# Reading the interface between a minibinder and a Brix domain protein

The target was a Brix domain-containing ribosomal biogenesis protein from the archaeal family Methanocorpusculaceae.

Target sequence, possibly one domain of the protein: MTIVTSSRKPAPEVRKLAKEIAFALDFPFVQRGKAGVHDIGGDDPRVIFLSGSKRQGPVFDLMVNDSLVFSMLITKVTESERTGIFAKGFFTREKELFDYLSPHVPITYDENADGPIVFCGTQKRQYVLQVMV

Starting sequence of the 77-residue minibinder: SEEVELALKDADEDLRLNLMRNKVNNQAQLDREERESSGGDHEAIRERIAAKQRRQTIEAREAHIRAREEIIRKAQQ

The two are predicted to dock like this:
Amino acid sequence: MTIVTSSRKPAPEVRKLAKEIAFALDFPFVQRGKAGVHDIGGDDPRVIFLSGSKRQGPVFDLMVNDSLVFSMLITKVTESERTGIFAKGFFTREKELFDYLSPHVPITYDENADGPIVFCGTQKRQYVLQVMV
Amino acid sequence: SEEVELALKDADEDLRLNLMRNKVNNQAQLDREERESSGGDHEAIRERIAAKQRRQTIEAREAHIRAREEIIRKAQQ
């Protein structure tokens, strides 16, 4: 089971993004309380961890058991009203991102996607992420 | 206090995550550069990336020390 969590006391935009990503991927968002990131998720943890500072954008880390298997810096978040059909999961126009992420998250390769990572959020929101790997 | 203990725990966690990020990112960079440098000097590429990783490790450990000192300093105000 994969969970999504964030740093403690994250910037509001990081917390919001973590919750919207959790919704899009259909993974639970879990607040850590006093637990460390290495202690969440039971015996076979898969954790998506959102963190970041004001000087750098959010960082998306994917951990499988106690190992980091993928990390990306989110350099821009574009939020808009969704005009198309709602769909769960990430969409990417970049084959390399699809190859890195497809073993771990629901993601579709779509050459015509509006950006490197696109997903549907709550309340008819759509998100486009610019990323650096 | 408990708040200070959690902040120190978070700083330690940040160090561990940063070291893991550096390692993962540098390995990916190495793989890309070796792939793109057909017939090139792969030993030179590996040494340059290894040197980068050593610098990153020093920087991460220094930043970690400063973060812990700041947490303790603020707690003593």

The site combined basic loops, carrying the target's R8, K9, R32 and K34, with strands where its hydrophobic F49, V59, M63 and L68 lay among S51 and D61. The binder's first helix spanned both regions. Its E2, E3, D10 and E13 formed salt bridges to the loops, while its L17, M20, R21 and V24 rested on the strands.

All structures and effects on binding described here were computational predictions, not measurements. Each design made replacements in the baseline, meaning the best binder up to that point, and was compared with it.

## The two ends of the interface

The first design, E2→R with V24→Y, was predicted to bind worse. Arginine turned a salt bridge with the target's K34 into a meeting of positive charges, and the binder's E3 lost its bridge to the target's K9. Tyrosine kept valine's contact with the target's L68 and added F70 and S71. The charge penalty may have outweighed the extra packing, though the replacements were not separated.

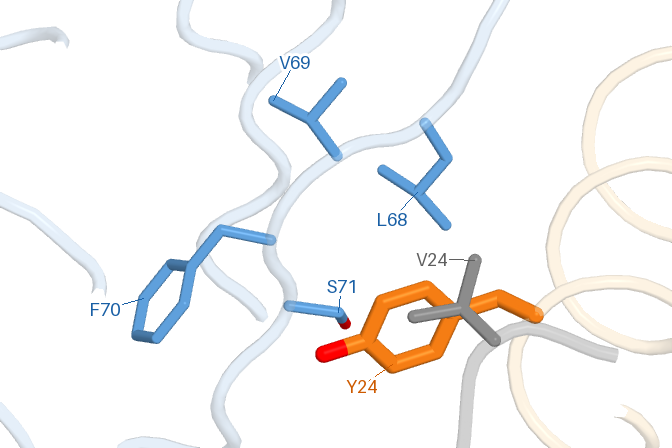
The V24→Y replacement, with the old side chain in gray, the new one in orange and the target's L68, V69, F70 and S71 in blue. Throughout, dashed lines are the polar contacts of just the one model drawn; a bond that most other predictions lack is treated as absent in the text.

K9→R together with N25→H was predicted to improve binding. Arginine kept lysine's hydrogen bond to the backbone of the target's K34, lying near the target's R32 instead of R8. Where asparagine had only grazed the target's S71, histidine settled against S71 and V133, plausibly because its ring offered more surface. Both replacements entered the baseline.

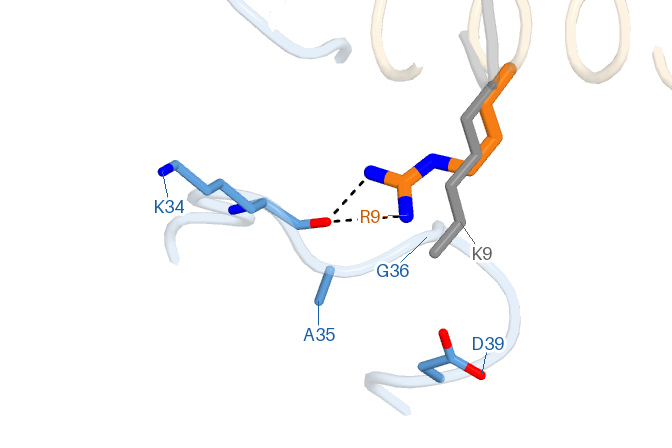
K9→R beside the target's K34, A35, G36 and D39.

With D12→K and H25→N, computed binding went down. Neither side chain at binder position 12 made a lasting contact, while the return to asparagine gave up the packing against the target's S71 and V133. This suggested that the histidine mattered, although the charge reversal could also have contributed.

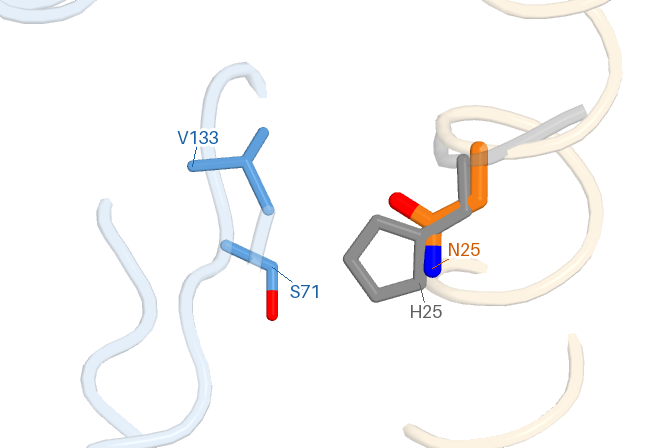
H25→N with the target's S71 and V133.

## The strands at the centre of the site

R21→H made the binder far less likely to bind, by the model. Arginine had laid its long stem across the target's V59 and L68, hydrogen-bonded to S51 and formed a salt bridge with D61. With histidine, the binder could not be placed reliably. A shorter, mostly uncharged side chain probably could not supply that combination of reach and charge.

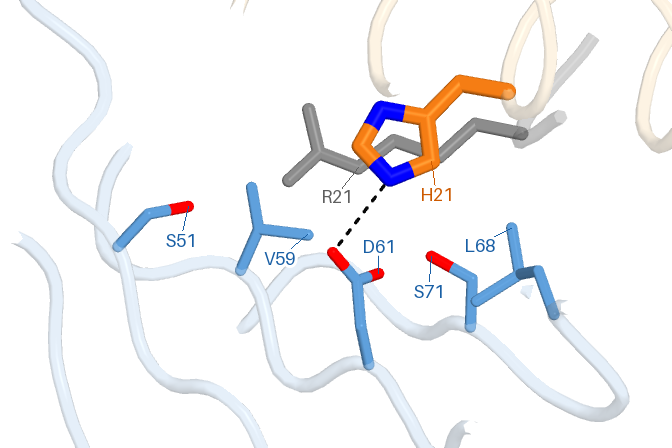
R21→H among the target's S51, V59, D61 and L68.

The modelled interface deteriorated sharply with R16→H and R21→Y. The binder's R16 had hydrogen-bonded to the target's H38 and the backbone of D66, but the new complex was too uncertain for contacts to be read. Tyrosine, like histidine, lacks a firm positive charge for the target's D61, so losing R21 may have been enough to explain the result.

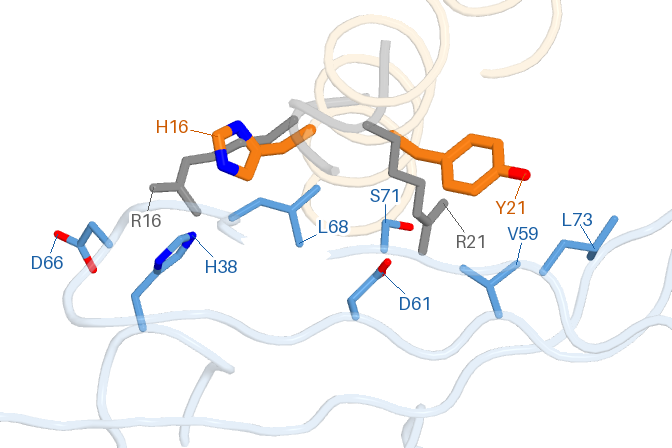
R21→Y and R16→H, with target residues including H38, V59, D61, D66 and L68.

## The basic loops and their neighbours

L6→D was predicted to impair binding. Leucine had nestled against the target's R8 and K34, whereas aspartate only brushed K34. An acid might seem a natural partner for these residues, but arginine and lysine also have long hydrocarbon stems, and this position appeared to reward packing against them.

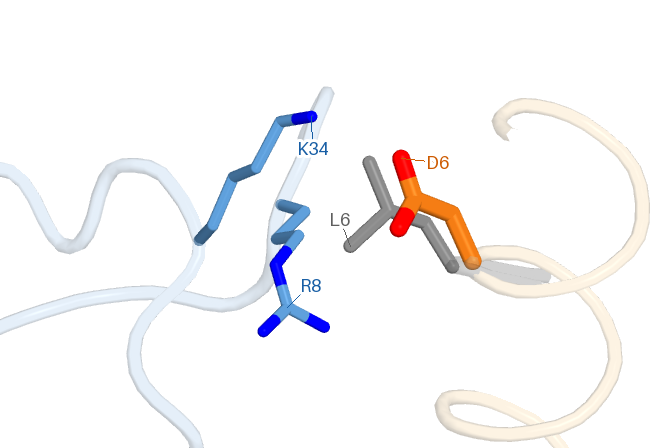
L6→D next to the target's R8 and K34.

After E13→D, computed binding fell. Glutamate had bridged to the target's R32, leaned on V37 and accepted a hydrogen bond from the V37 backbone. Aspartate retained only a faint contact with R32. Its charge was the same, but a chain shorter by one methylene apparently could not reach these partners.

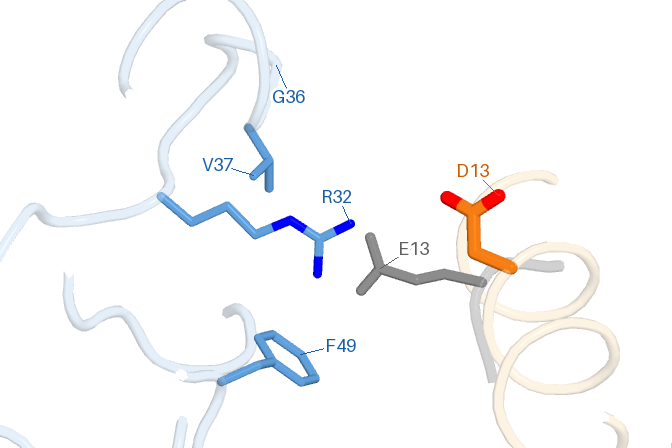
E13→D near the target's R32, G36, V37 and F49.

The design carrying E2→Y was predicted to bind worse. Tyrosine lay against the target's K34 but could not reproduce glutamate's salt bridge to it. A bridge appeared between the binder's R16 and the target's D66 without making up the difference, suggesting that charge pairing was worth more than bulk at position 2.

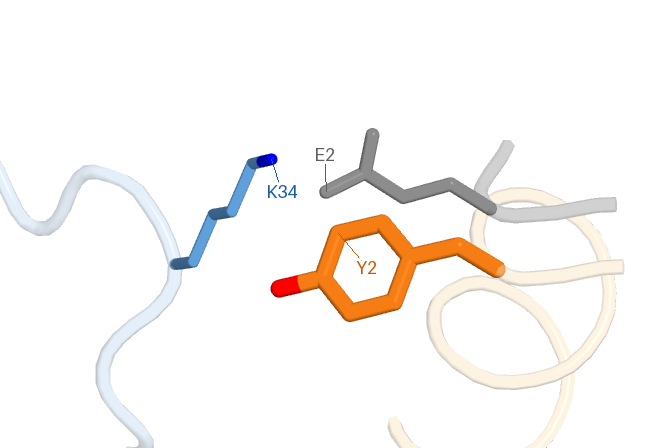
E2→Y alongside the target's K34.

R9→A with R16→T left computed binding about the same, and the baseline stood. Alanine dropped the hydrogen bond to the target's K34 backbone, threonine scarcely reached the target's H38, and the binder's L6 came away from the target's R8. Either these contacts were worth little, or removing a positive charge near the target's R32 offset their loss.

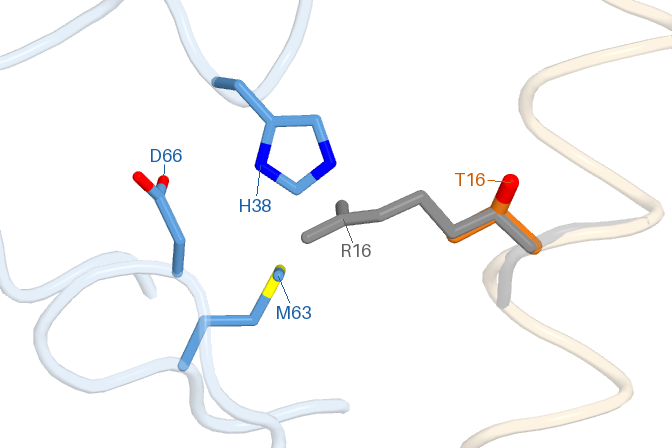
R16→T with the target's H38, M63 and D66.

D10→L was predicted to impair binding severely. Aspartate had sat against the target's R8 and formed a salt bridge with it, and with leucine no dependable arrangement of the complex emerged. A hydrophobic group here probably left the target's arginine without a partner for its charge.

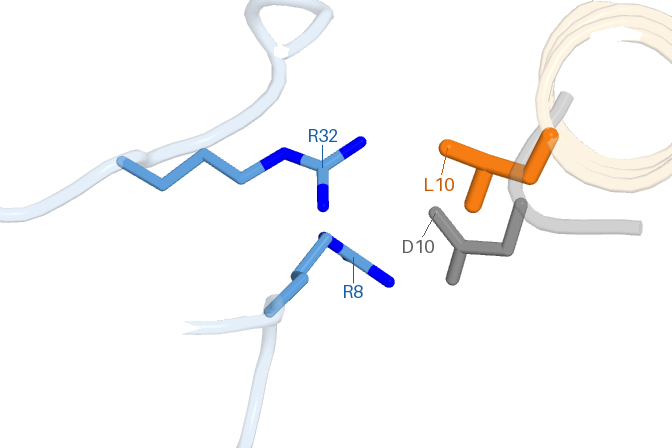
D10→L beside the target's R8 and R32.

Combining E2→W and D10→E sent computed binding far down. Tryptophan rested on the target's K34 without a salt bridge. Glutamate at position 10 still bridged to the target's R8, but the binder's L6 lost its packing there, and gains at the target's D66 and F70 did not compensate. The longer acid may have disturbed the fit, although its share could not be separated from tryptophan's.

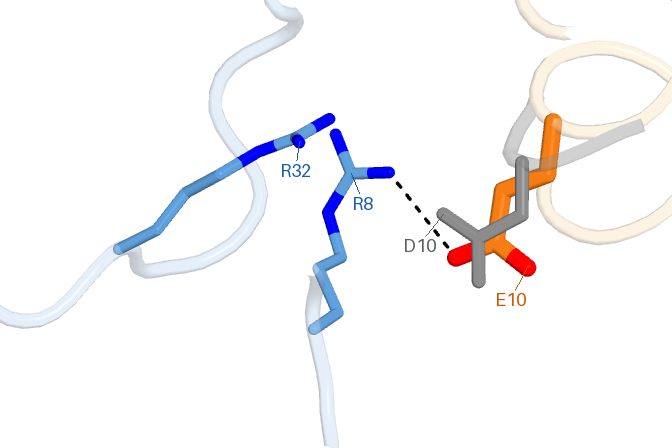
D10→E with the target's R8 and R32.

R9→K made no appreciable difference to predicted binding. Lysine kept the hydrogen bond to the target's K34 backbone and lay near the target's R8 instead of R32. Because this undid half of the earlier K9→R and N25→H pair at no evident cost, histidine was the likely source of that gain. The baseline kept R9.

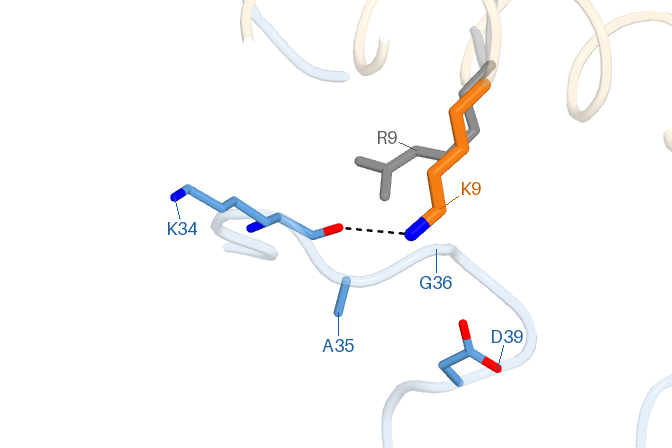
R9→K near the target's K34, A35, G36 and D39.

With E13→M, the binder was about as likely to bind as before, by the model. Methionine lost glutamate's polar contacts but still lay against the target's V37, while the binder's D10 picked up a salt bridge to the target's R32. Set beside E13→D, this suggested that reaching V37 mattered more here than carrying a charge. E13 stayed in the baseline.

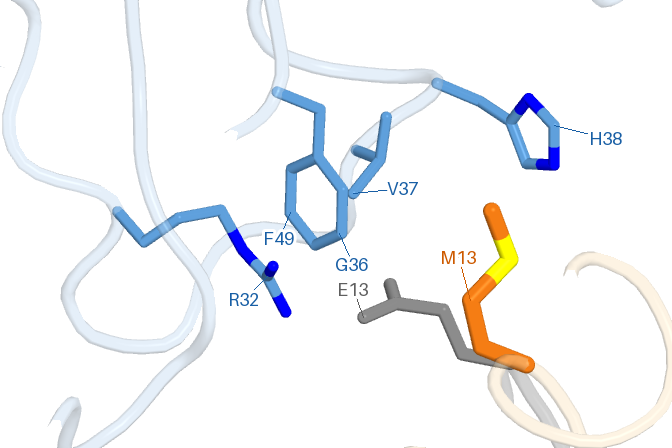
E13→M among the target's R32, V37, H38 and F49.

The modelled interface deteriorated under E2→K and L6→V. Lysine gave up the salt bridge and hardly met the target's K34, while the smaller valine kept contact with the target's R8 but not K34. Both replacements thus withdrew from the same lysine, and either could have been responsible.

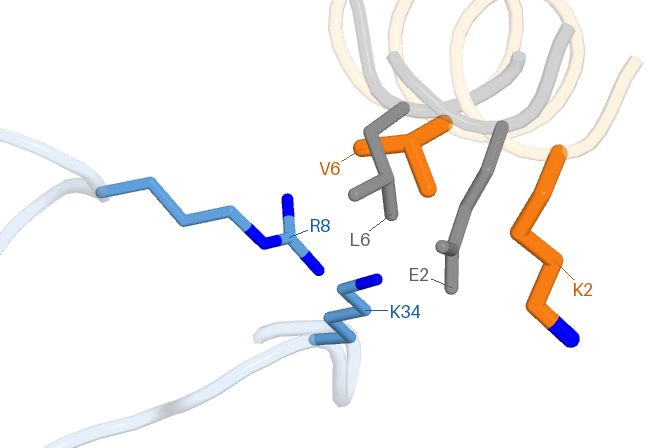
L6→V and E2→K beside the target's R8 and K34.

The D10→Y design was predicted to bind far worse. The carboxylate that had paired with the target's R8 was gone, and the binder's position became too uncertain to interpret. As with leucine, the likely problem was a larger, uncharged side chain where a compact acid had fitted.

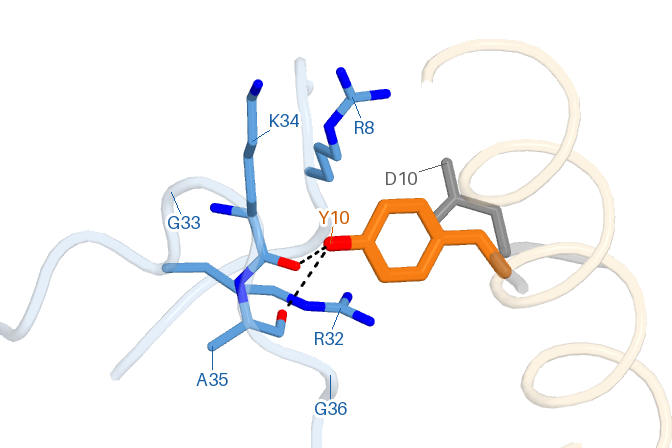
D10→Y with the target's R8 and its loop from R32 to G36.

## The margins of the site

A28→I raised computed binding. Alanine had only skimmed the target's Y100, whereas isoleucine packed against both Y100 and V133. Farther along the helix, the binder's R35 gained a salt bridge to the target's E96. The larger hydrophobic side chain probably covered a surface that a methyl group could not, and this design became the baseline.

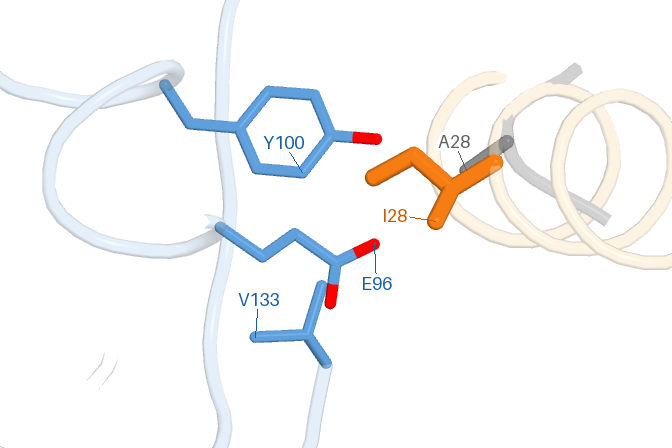
A28→I near the target's E96, Y100 and V133.

Predicted binding held roughly level with R9→E. Glutamate formed a salt bridge with the target's R8, replacing arginine's hydrogen bonds to the target's backbone at K34 and A35. Meanwhile, the binder's E3 and L6 lost their own contacts with R8. The new bridge seemed to redistribute interactions more than add to them, and it was not carried forward.

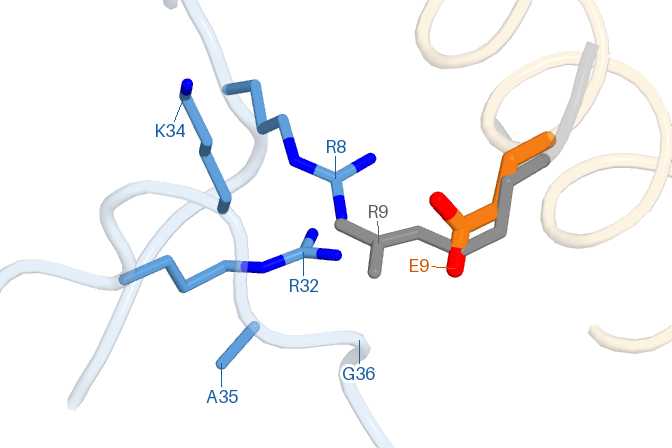
R9→E among the target's R8, R32, K34 and A35.

Pairing L6→Q with V24→F produced little change in computed binding. Valine had touched the target's L68 and F70, while phenylalanine left L68 and spread over V69, F70, S71 and V133. Glutamine kept leucine's contact with the target's R8 but lost K34, as did the binder's R9. Gains at one end may have cancelled losses at the other, and neither replacement was kept.

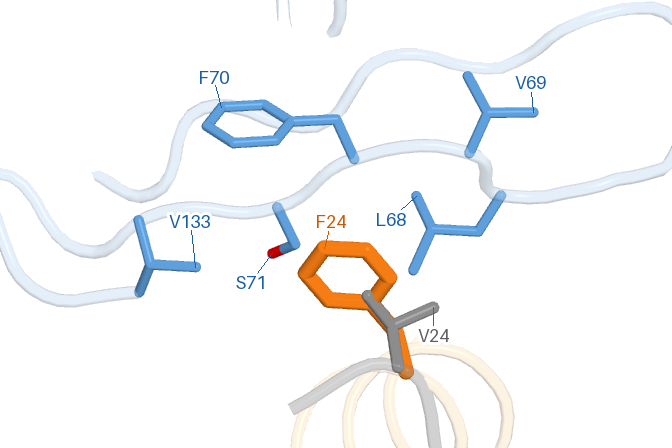
V24→F with the target's L68, V69, F70, S71 and V133.

## The whole interface

The best design carried K9→R, N25→H and A28→I. It was predicted to bind far better than the starting binder, and its interface was modelled with confidence.

Final sequence: SEEVELALRDADEDLRLNLMRNKVHNQIQLDREERESSGGDHEAIRERIAAKQRRQTIEAREAHIRAREEIIRKAQQ

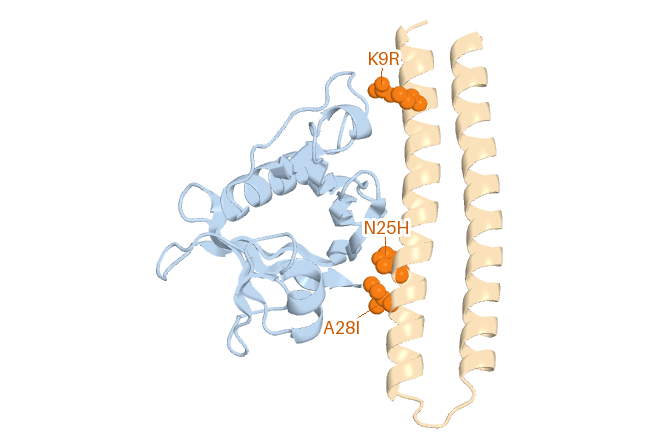
The final complex, with the target in pale blue, the binder in pale orange and the side chains that differ from the start as orange spheres.

The predictions favored a helix with acids facing the target's basic loops and largely hydrophobic packing beyond them. The binder's D10 and R21 were the most sensitive positions tested. Position 10 called for a short acid at the target's R8, and position 21 for an arginine that could cross the target's V59 and L68 to reach S51 and D61.

Supporting these, the predictions preferred glutamate at binder position 2 for the target's K34, leucine at 6 against the target's R8 and K34, and a side chain at 13 long enough to reach the target's V37. The predicted gains lay in fuller packing, with histidine at 25 on the target's S71 and isoleucine at 28 on its Y100 and V133. Binder position 9 tolerated varied chemistry, while larger rings at 24 brought no net benefit in the pairs tried.

The changes to avoid, by the model, were bulky neutral residues at binder position 10, rings in place of R21, basic or aromatic residues at 2, and aspartate at 6 or 13.